Biochemist: Which surface of the bacterial Coenzyme PQQ synthesis protein D (PqqD) does this nanobody cover? Here are the sequences, each numbered sequentially rather than by an antibody scheme.

Target: MPTSNQEVLSIVFRILEGLEYEVSPEGIVTILEKQEHKVQKFFRRLRFNIPKYKRISLDEYGSYIFLQIDGMKTVKDIGEKLEAKYGDKAQPLYERLLLFLNHIEVNCHYIEKINF

Starting nanobody: QVKLQESGGGLVQPGESLTLSCAVSVRLPSNYALGWYRQAPGKQREMVASILTNGDTLYLDSVKGRFTVSRDNTKNTVKLQMNSLKPEDTAIYYCNALGFHVYSFDEYWGQGTQVTVSS

Predicted structure:
Amino acid sequence: MPTSNQEVLSIVFRILEGLEYEVSPEGIVTILEKQEHKVQKFFRRLRFNIPKYKRISLDEYGSYIFLQIDGMKTVKDIGEKLEAKYGDKAQPLYERLLLFLNHIEVNCHYIEKINF
Amino acid sequence: QVKLQESGGGLVQPGESLTLSCAVSVRLPSNYALGWYRQAPGKQREMVASILTNGDTLYLDSVKGRFTVSRDNTKNTVKLQMNSLKPEDTAIYYCNALGFHVYSFDEYWGQGTQVTVSS
Repeated sequence: MPTSNQEVLSIVFRILEGLEYEVSPEGIVTILEKQEHKVQKFFRRLRFNIPKYKRISLDEYGSYIFLQIDGMKTVKDIGEKLEAKYGDKAQPLYERLLLFLNHIEVNCHYIEKINF
Repeated sequence: QVKLQESGGGLVQPGESLTLSCAVSVRLPSNYALGWYRQAPGKQREMVASILTNGDTLYLDSVKGRFTVSRDNTKNTVKLQMNSLKPEDTAIYYCNALGFHVYSFDEYWGQGTQVTVSS
């Protein structure tokens, strides 16, 4: 399953259905992961202060990328948005973008590739 | 502390070749992307060639077919073979290494090496 030189730039992602998140007024995305383990539920019933959600906040860069993921934009399209927003600060552009997208796809399971 | 040191730049005539080399002061894990960027006077820095962590390569369209990026992990070097050089390739060329770890980027740049292709 090798990718050719430019095929990675044509990948399109979507946010997994059912993923809960909040967006602050400043544009920061916080992922809400439910803590539904039986032990956590047990302690919550005993009025221990155990949150129902684990909150994971993305930084400004990650939040911006996450909000661009709409099931229609390619990696290249997102890269063009990053370049327009950050200029030289986005460099290295696609290396950074692809490292982040791979992480939230493979390790976090927040997004998935769309096969056309 | 990781340091990147470019070498191999110089003045050449159109159509000639150069090989740029980037020495990395320590062995980087395989999960670092490695690449070459360039900046011409009055322009923004642009990607020339990159080796992604999965081994895939990316090239700027105008250099595709003329430039080849490669990595030698045993020597901790990244090379850029530049063939059929043109005046528009004149720029400072920078080596870059980028890793990602738990929502944090680990980013290194070299100081650059000048490539000048006479017109």

Structural biologist: Mainly a helical face mixing charged and hydrophobic side chains, plus part of the N-terminal region. All structures and binding outcomes here are computed, not measured. The target's E95 hydrogen-bonds to the binder's Y37 and S50, and its R96 forms a salt bridge with binder E107. CDR3 covers target Y61, L99 and H103, while CDR2 reaches V8 and L9. The best design so far is the template for each new candidate.

Biochemist: What does L to M at position 58 do?

Structural biologist: It is predicted to weaken binding greatly. The binder's L58, in CDR2, rests against target N5 and L9. With methionine no reliable pose emerges, so a preference for branched leucine is only an inference.

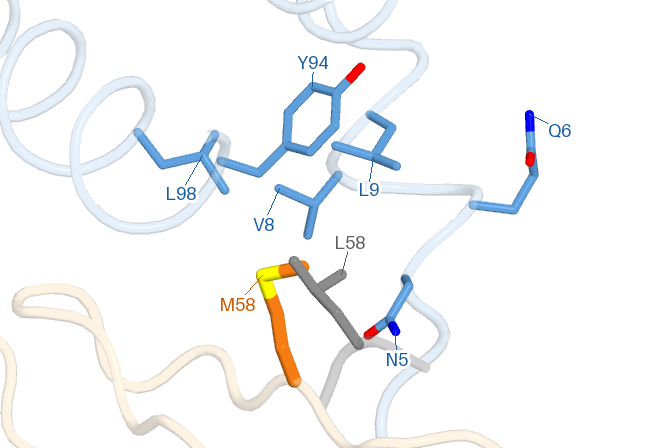
L to M at position 58 near target N5, L9 and Y94, with the old side chain gray, the new one orange and target residues blue. Only one of the repeated predictions is pictured each time, with dashes for its possible hydrogen bonds; the discussion ignores those that don't recur across predictions.

Biochemist: And Y to T at position 59 with F to V at position 105?

Structural biologist: Predicted binding falls sharply. Binder Y59 only grazes target N5, but F105 in CDR3 lies against target Y61, R96 and L99. Valine may be too small to span them, though the candidate cannot be placed with confidence and either substitution could be responsible.

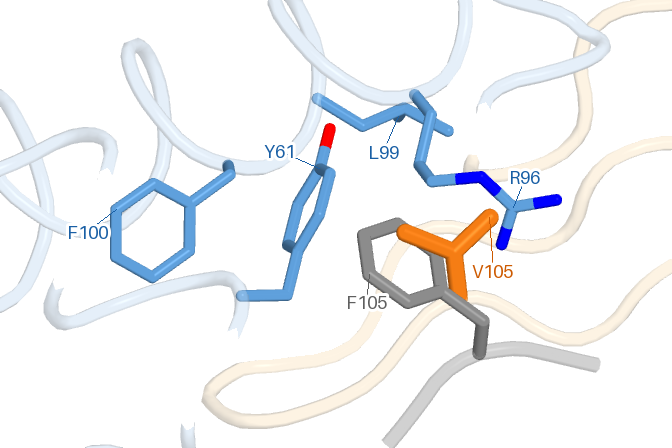
F to V at position 105, laid onto the template's pose, with target Y61, R96 and L99.

Biochemist: What about D to Y at position 56?

Structural biologist: That is predicted to strengthen binding greatly, and it becomes the template. The CDR2 aspartate hydrogen-bonds to target T3, whereas tyrosine contacts target V8, I11 and L98 and hydrogen-bonds to K113. Binder N31 also gains hydrogen bonds to target N102 and the L99 backbone. The benefit could come from removing aspartate beside a hydrophobic patch as much as from adding the ring.

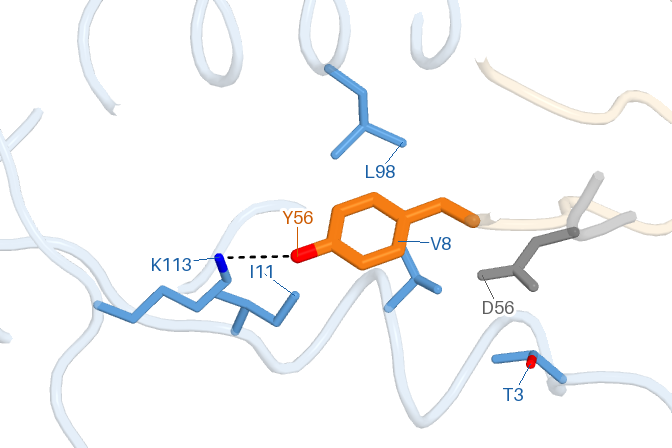
D to Y at position 56, with target T3, V8, I11, L98 and K113.

Biochemist: How do N to T at position 31 and F to I at position 105 fare?

Structural biologist: Together they are expected to weaken binding severely. They replace the CDR1 asparagine that bonds to target L99 and N102, and the ring lying against target Y61, R96 and L99. Without a trustworthy pose, I cannot divide the blame.

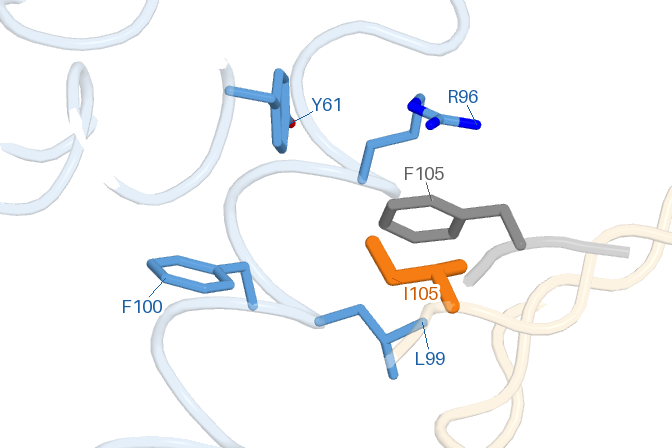
F to I at position 105, with target Y61, R96 and L99.

Biochemist: And N to Y at position 31 with L to I at position 52?

Structural biologist: Much weaker binding is predicted. Tyrosine lacks the asparagine's hydrogen bonds and only brushes target L99. In CDR2, isoleucine keeps target L98 but trades L99 for E95. Binder A33 picks up L99 while binder F100 loses it, so a looser hold around that leucine may be the cause.

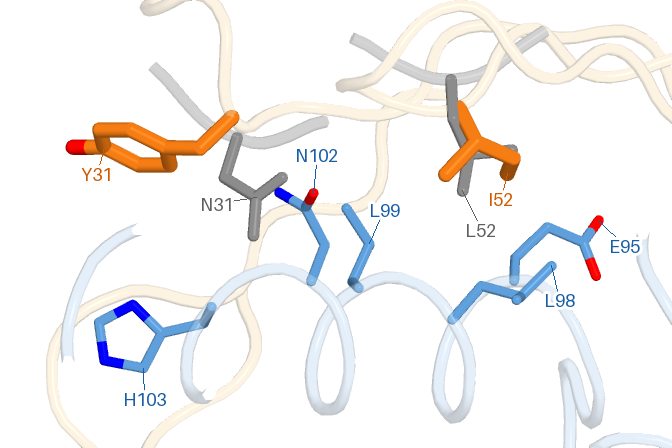
L to I at position 52 and N to Y at position 31, with target E95, L98, L99 and N102.

Biochemist: What happens with Y to E at position 56?

Structural biologist: On this template it is predicted to weaken binding greatly. Glutamate gives up the tyrosine's contacts and scarcely reaches target T3 and V8. The nanobody shifts, and its N31 loses its hydrogen bonds. Here the carboxylate seems to find no polar partner to compensate.

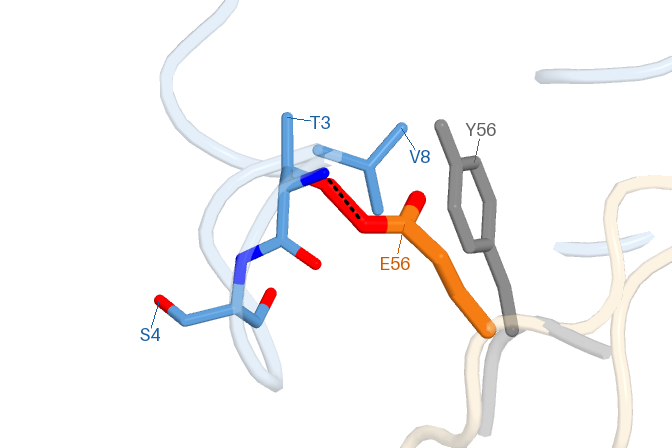
Y to E at position 56, with the old binder laid onto the new pose near target T3, S4 and V8.

Biochemist: What about F to L at position 100 with V to G at position 102?

Structural biologist: The pair is predicted to strengthen binding, and both CDR3 substitutions enter the template. Leucine keeps the phenylalanine's contacts with target L99 and H103. Valine has no stable contact, whereas glycine's backbone hydrogen-bonds to target H103, and binder Y103 now reaches target I104. Glycine's flexibility may let the loop settle closer, but neither substitution is tested alone.

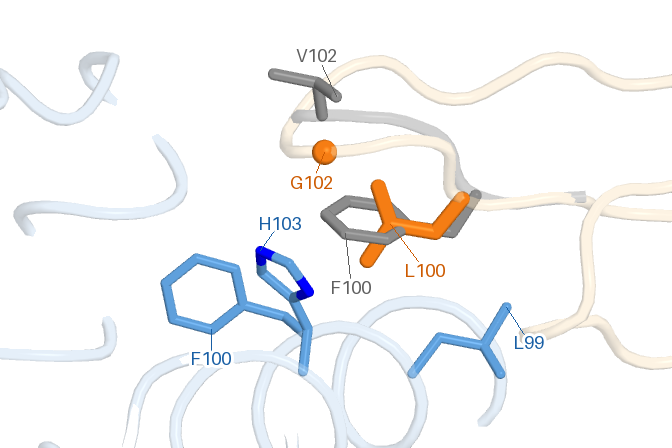
F to L at position 100 and V to G at position 102, with target L99, F100 and H103.

Biochemist: And F to Q at position 105 with E to Y at position 107?

Structural biologist: Modelled binding weakens a great deal. Glutamine hydrogen-bonds to target R96 but abandons Y61 and L99. Tyrosine still touches target P92, yet cannot replace the glutamate's salt bridge to R96. Hydrophobic contact and charge pairing disappear together, and either loss could matter.

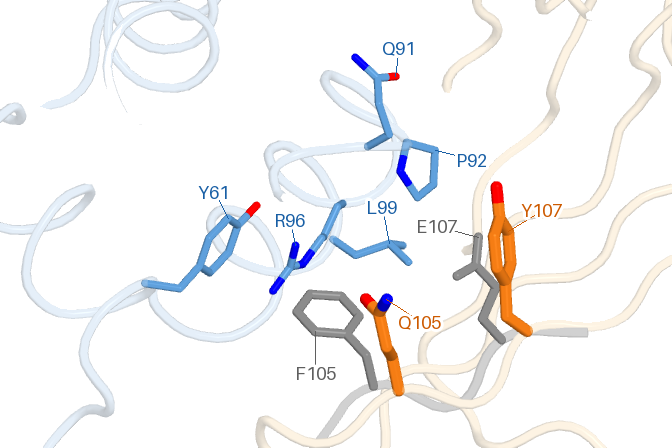
F to Q at position 105 and E to Y at position 107, with target Y61, P92, R96 and L99.

Biochemist: How about N to Q at position 54 with Y to L at position 103?

Structural biologist: These are predicted to weaken binding. The longer glutamine turns a faint contact with target N102 into a hydrogen bond, but binder N31 loses its own bond there. Leucine keeps target L58 and F100 while missing H103 and I104, which suggests it covers too little of the tyrosine's patch.

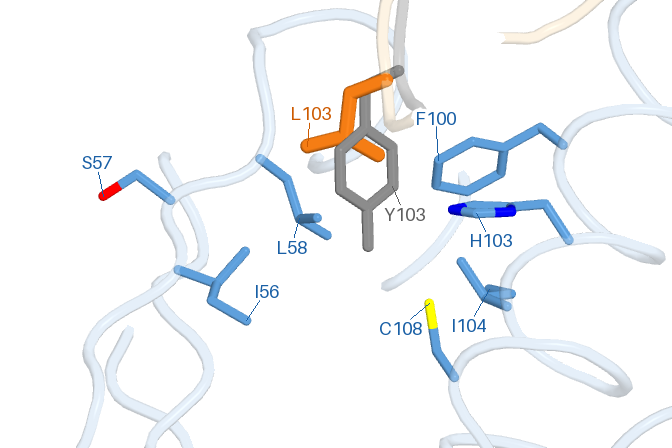
Y to L at position 103, with target L58, F100, H103 and I104.

Biochemist: What follows from T to Y at position 57 with G to H at position 102?

Structural biologist: Weaker binding is the prediction. Threonine's hydrogen bond to the target's T3 backbone gives way to glancing tyrosine contacts along the N-terminus. Histidine loses glycine's backbone bond to target H103 and finds no lasting partner. The added bulk apparently does not repay the lost bonds.

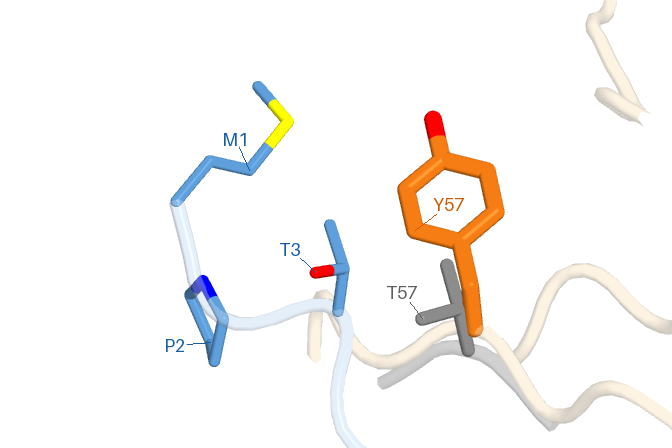
T to Y at position 57, with target M1, P2 and T3.

Biochemist: And Y to V at position 56 with L to E at position 98?

Structural biologist: They are predicted to weaken binding substantially. Of the tyrosine's partners, valine keeps only target V8. The binder's L98, in CDR3, lies across target E95, R96 and L99; glutamate gains a salt bridge to R96 but leaves E95 and L99. Burying a charge near the acidic E95 may cost more than that bridge returns, though the valine could contribute.

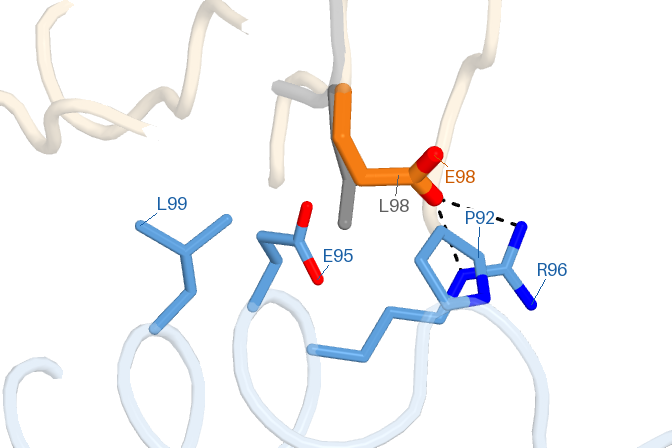
L to E at position 98, with target P92, E95, R96 and L99.

Biochemist: What does Y to S at position 56 do?

Structural biologist: Predicted binding is essentially unchanged, and the template keeps tyrosine. Serine touches target T3 instead of P2, V8, I11 and L98. Binder N31 loses its hydrogen bonds, while framework residues Y37 and R45 regain target Q91. Such gains may offset the losses, so the ring looks dispensable.

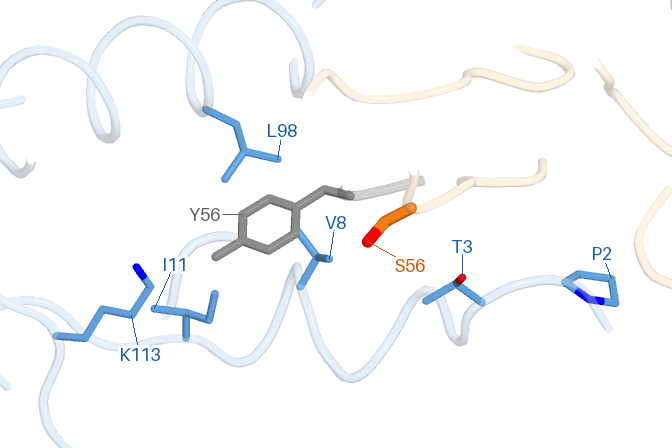
Y to S at position 56, with target P2, T3, V8, I11 and L98.

Biochemist: What about L to I at position 52 with F to G at position 105?

Structural biologist: Binding is expected to weaken sharply. Isoleucine retains target L98 and L99 and adds E95. Glycine, having no side chain, loses target Y61 and L99 and hardly meets R96, and the nanobody moves. The missing ring is the likelier cause, though the pair cannot prove it.

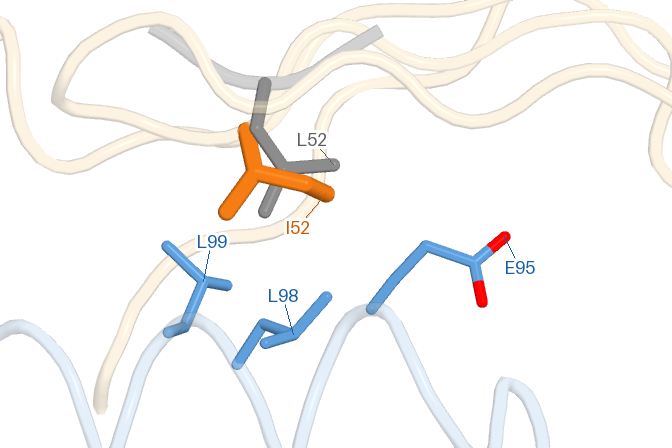
L to I at position 52, with target E95, L98 and L99.

Biochemist: And N to S at position 31 with S to Y at position 50?

Structural biologist: This candidate's predicted binding is far weaker. The shorter serine loses the asparagine's hydrogen bonds to target L99 and N102. Tyrosine in CDR2 still touches target E95 but lacks the hydrogen bond made by S50, and binder A33 loses E95 too. A large ring may crowd that glutamate.

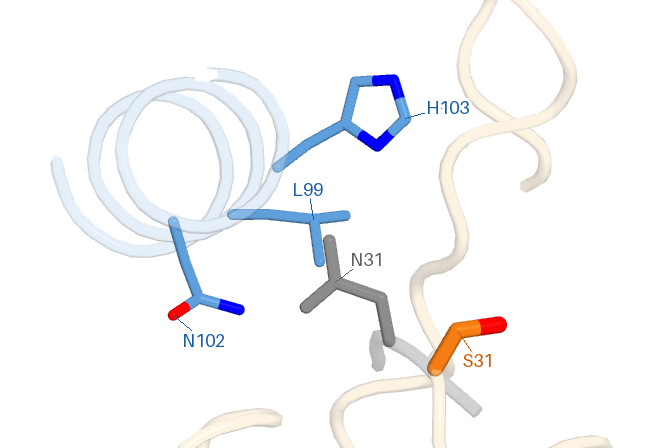
N to S at position 31, with target L99, N102 and H103.

Biochemist: How does Y to V at position 103 fare?

Structural biologist: It is predicted to weaken binding. Tyrosine spans target L58, F100, H103 and I104, whereas valine merely skims D59. Because this substitution comes alone, it is clearer evidence that this largely hydrophobic patch calls for a side chain with reach.

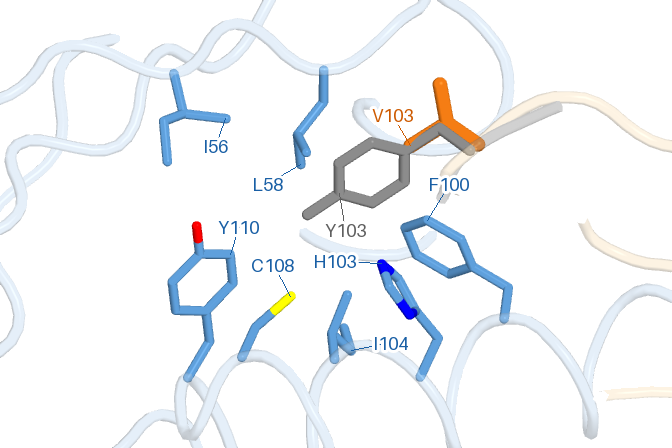
Y to V at position 103, with target L58, F100, H103 and I104.

Biochemist: And T to S at position 53 with Y to E at position 56?

Structural biologist: Together they are predicted to strengthen binding, and both join the template. Serine contacts target L99, where threonine has no steady partner. Glutamate keeps only target V8 from the tyrosine's patch, but hydrogen-bonds to the backbone of E7 and V8, despite E7's like charge. The pose shifts: binder N31 loses its hydrogen bonds, Y37 and R45 engage target Q91, and binder L52 reaches target Y94.

The same glutamate is unfavorable in the earlier candidate, which differs at positions 53, 100 and 102. Its value probably depends on a pose that supplies backbone partners, and serine alone cannot take the credit.

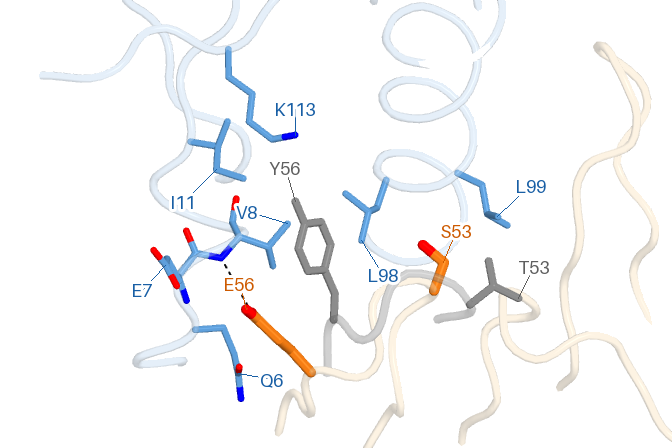
Y to E at position 56 and T to S at position 53, with target E7, V8, L98 and L99.

Biochemist: What about F to Y at position 105?

Structural biologist: Computed binding stays about level, so phenylalanine remains. Tyrosine preserves the contacts with target Y61, R96 and L99 and adds a hydrogen bond to the R96 backbone. The shared ring seems to matter most, and the new bond may only repay stripping water from the hydroxyl.

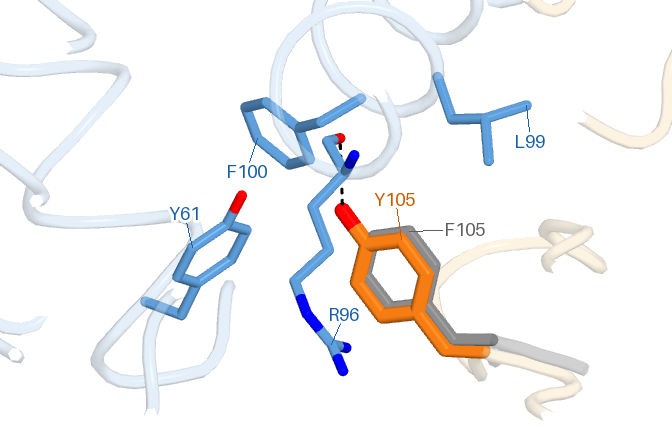
F to Y at position 105, with target Y61, R96 and L99.

Biochemist: And S to M at position 50 with N to L at position 54?

Structural biologist: They are predicted to weaken binding greatly. Methionine cannot reproduce serine's hydrogen bond to target E95, while binder N54 has only a marginal contact with target V8 to lose. That points toward position 50, but there is no dependable pose to confirm it.

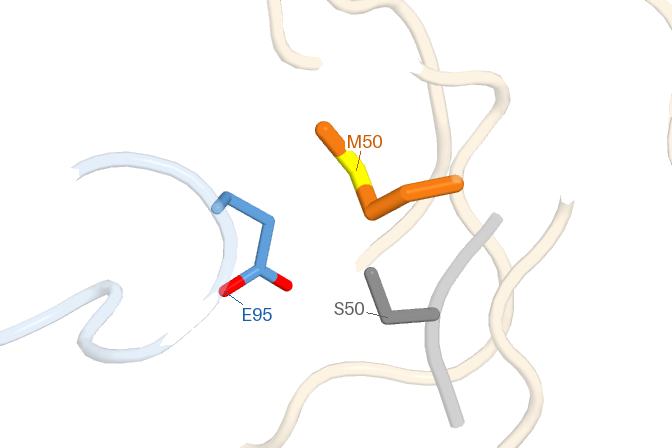
S to M at position 50, with target E95.

Biochemist: Which design is best overall?

Structural biologist: The one carrying T to S at position 53, D to E at position 56, F to L at position 100 and V to G at position 102. It is predicted to bind far more strongly than the starting nanobody, with a confidently modelled interface.

Final nanobody: QVKLQESGGGLVQPGESLTLSCAVSVRLPSNYALGWYRQAPGKQREMVASILSNGETLYLDSVKGRFTVSRDNTKNTVKLQMNSLKPEDTAIYYCNALGLHGYSFDEYWGQGTQVTVSS

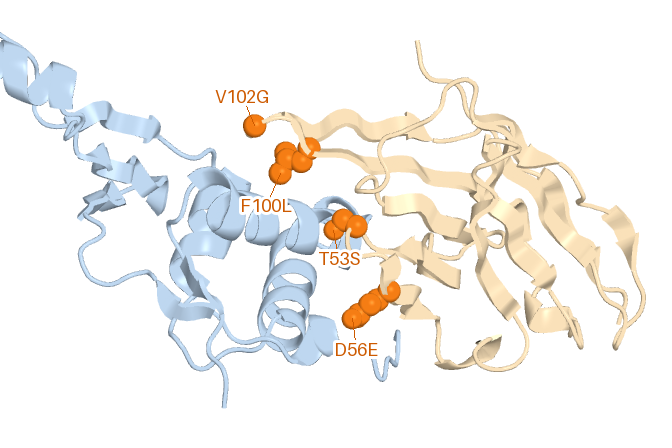
The whole final complex, with the target pale blue, the binder pale orange and side chains that differ from the start as orange spheres.

Biochemist: So what does this target want from a binder?

Structural biologist: The predictions favor hydrophobic cover around its L99, with polar partners for its E95 and R96. In the binder's CDR3, that means leucines at 98 and 100, a flexible glycine at 102, a far-reaching tyrosine at 103, an aromatic ring at 105 and glutamate at 107 for the salt bridge. The binder's small S50 and framework Y37 supply hydroxyls to target E95, while its L52 and L58 cover target Y94. Binder position 56 depends on context: tyrosine and serine perform similarly, and glutamate is favored alongside S53, L100 and G102, where it reaches the target backbone.

They argue against methionine at binder position 58 and shorter side chains at 103. They also disfavor losing the ring at 105, bulk at 50 and charge at 98, although those lessons rest on paired substitutions. A new hydrogen bond or salt bridge is no assurance of stronger predicted binding, especially when existing hydrophobic contacts are lost with it.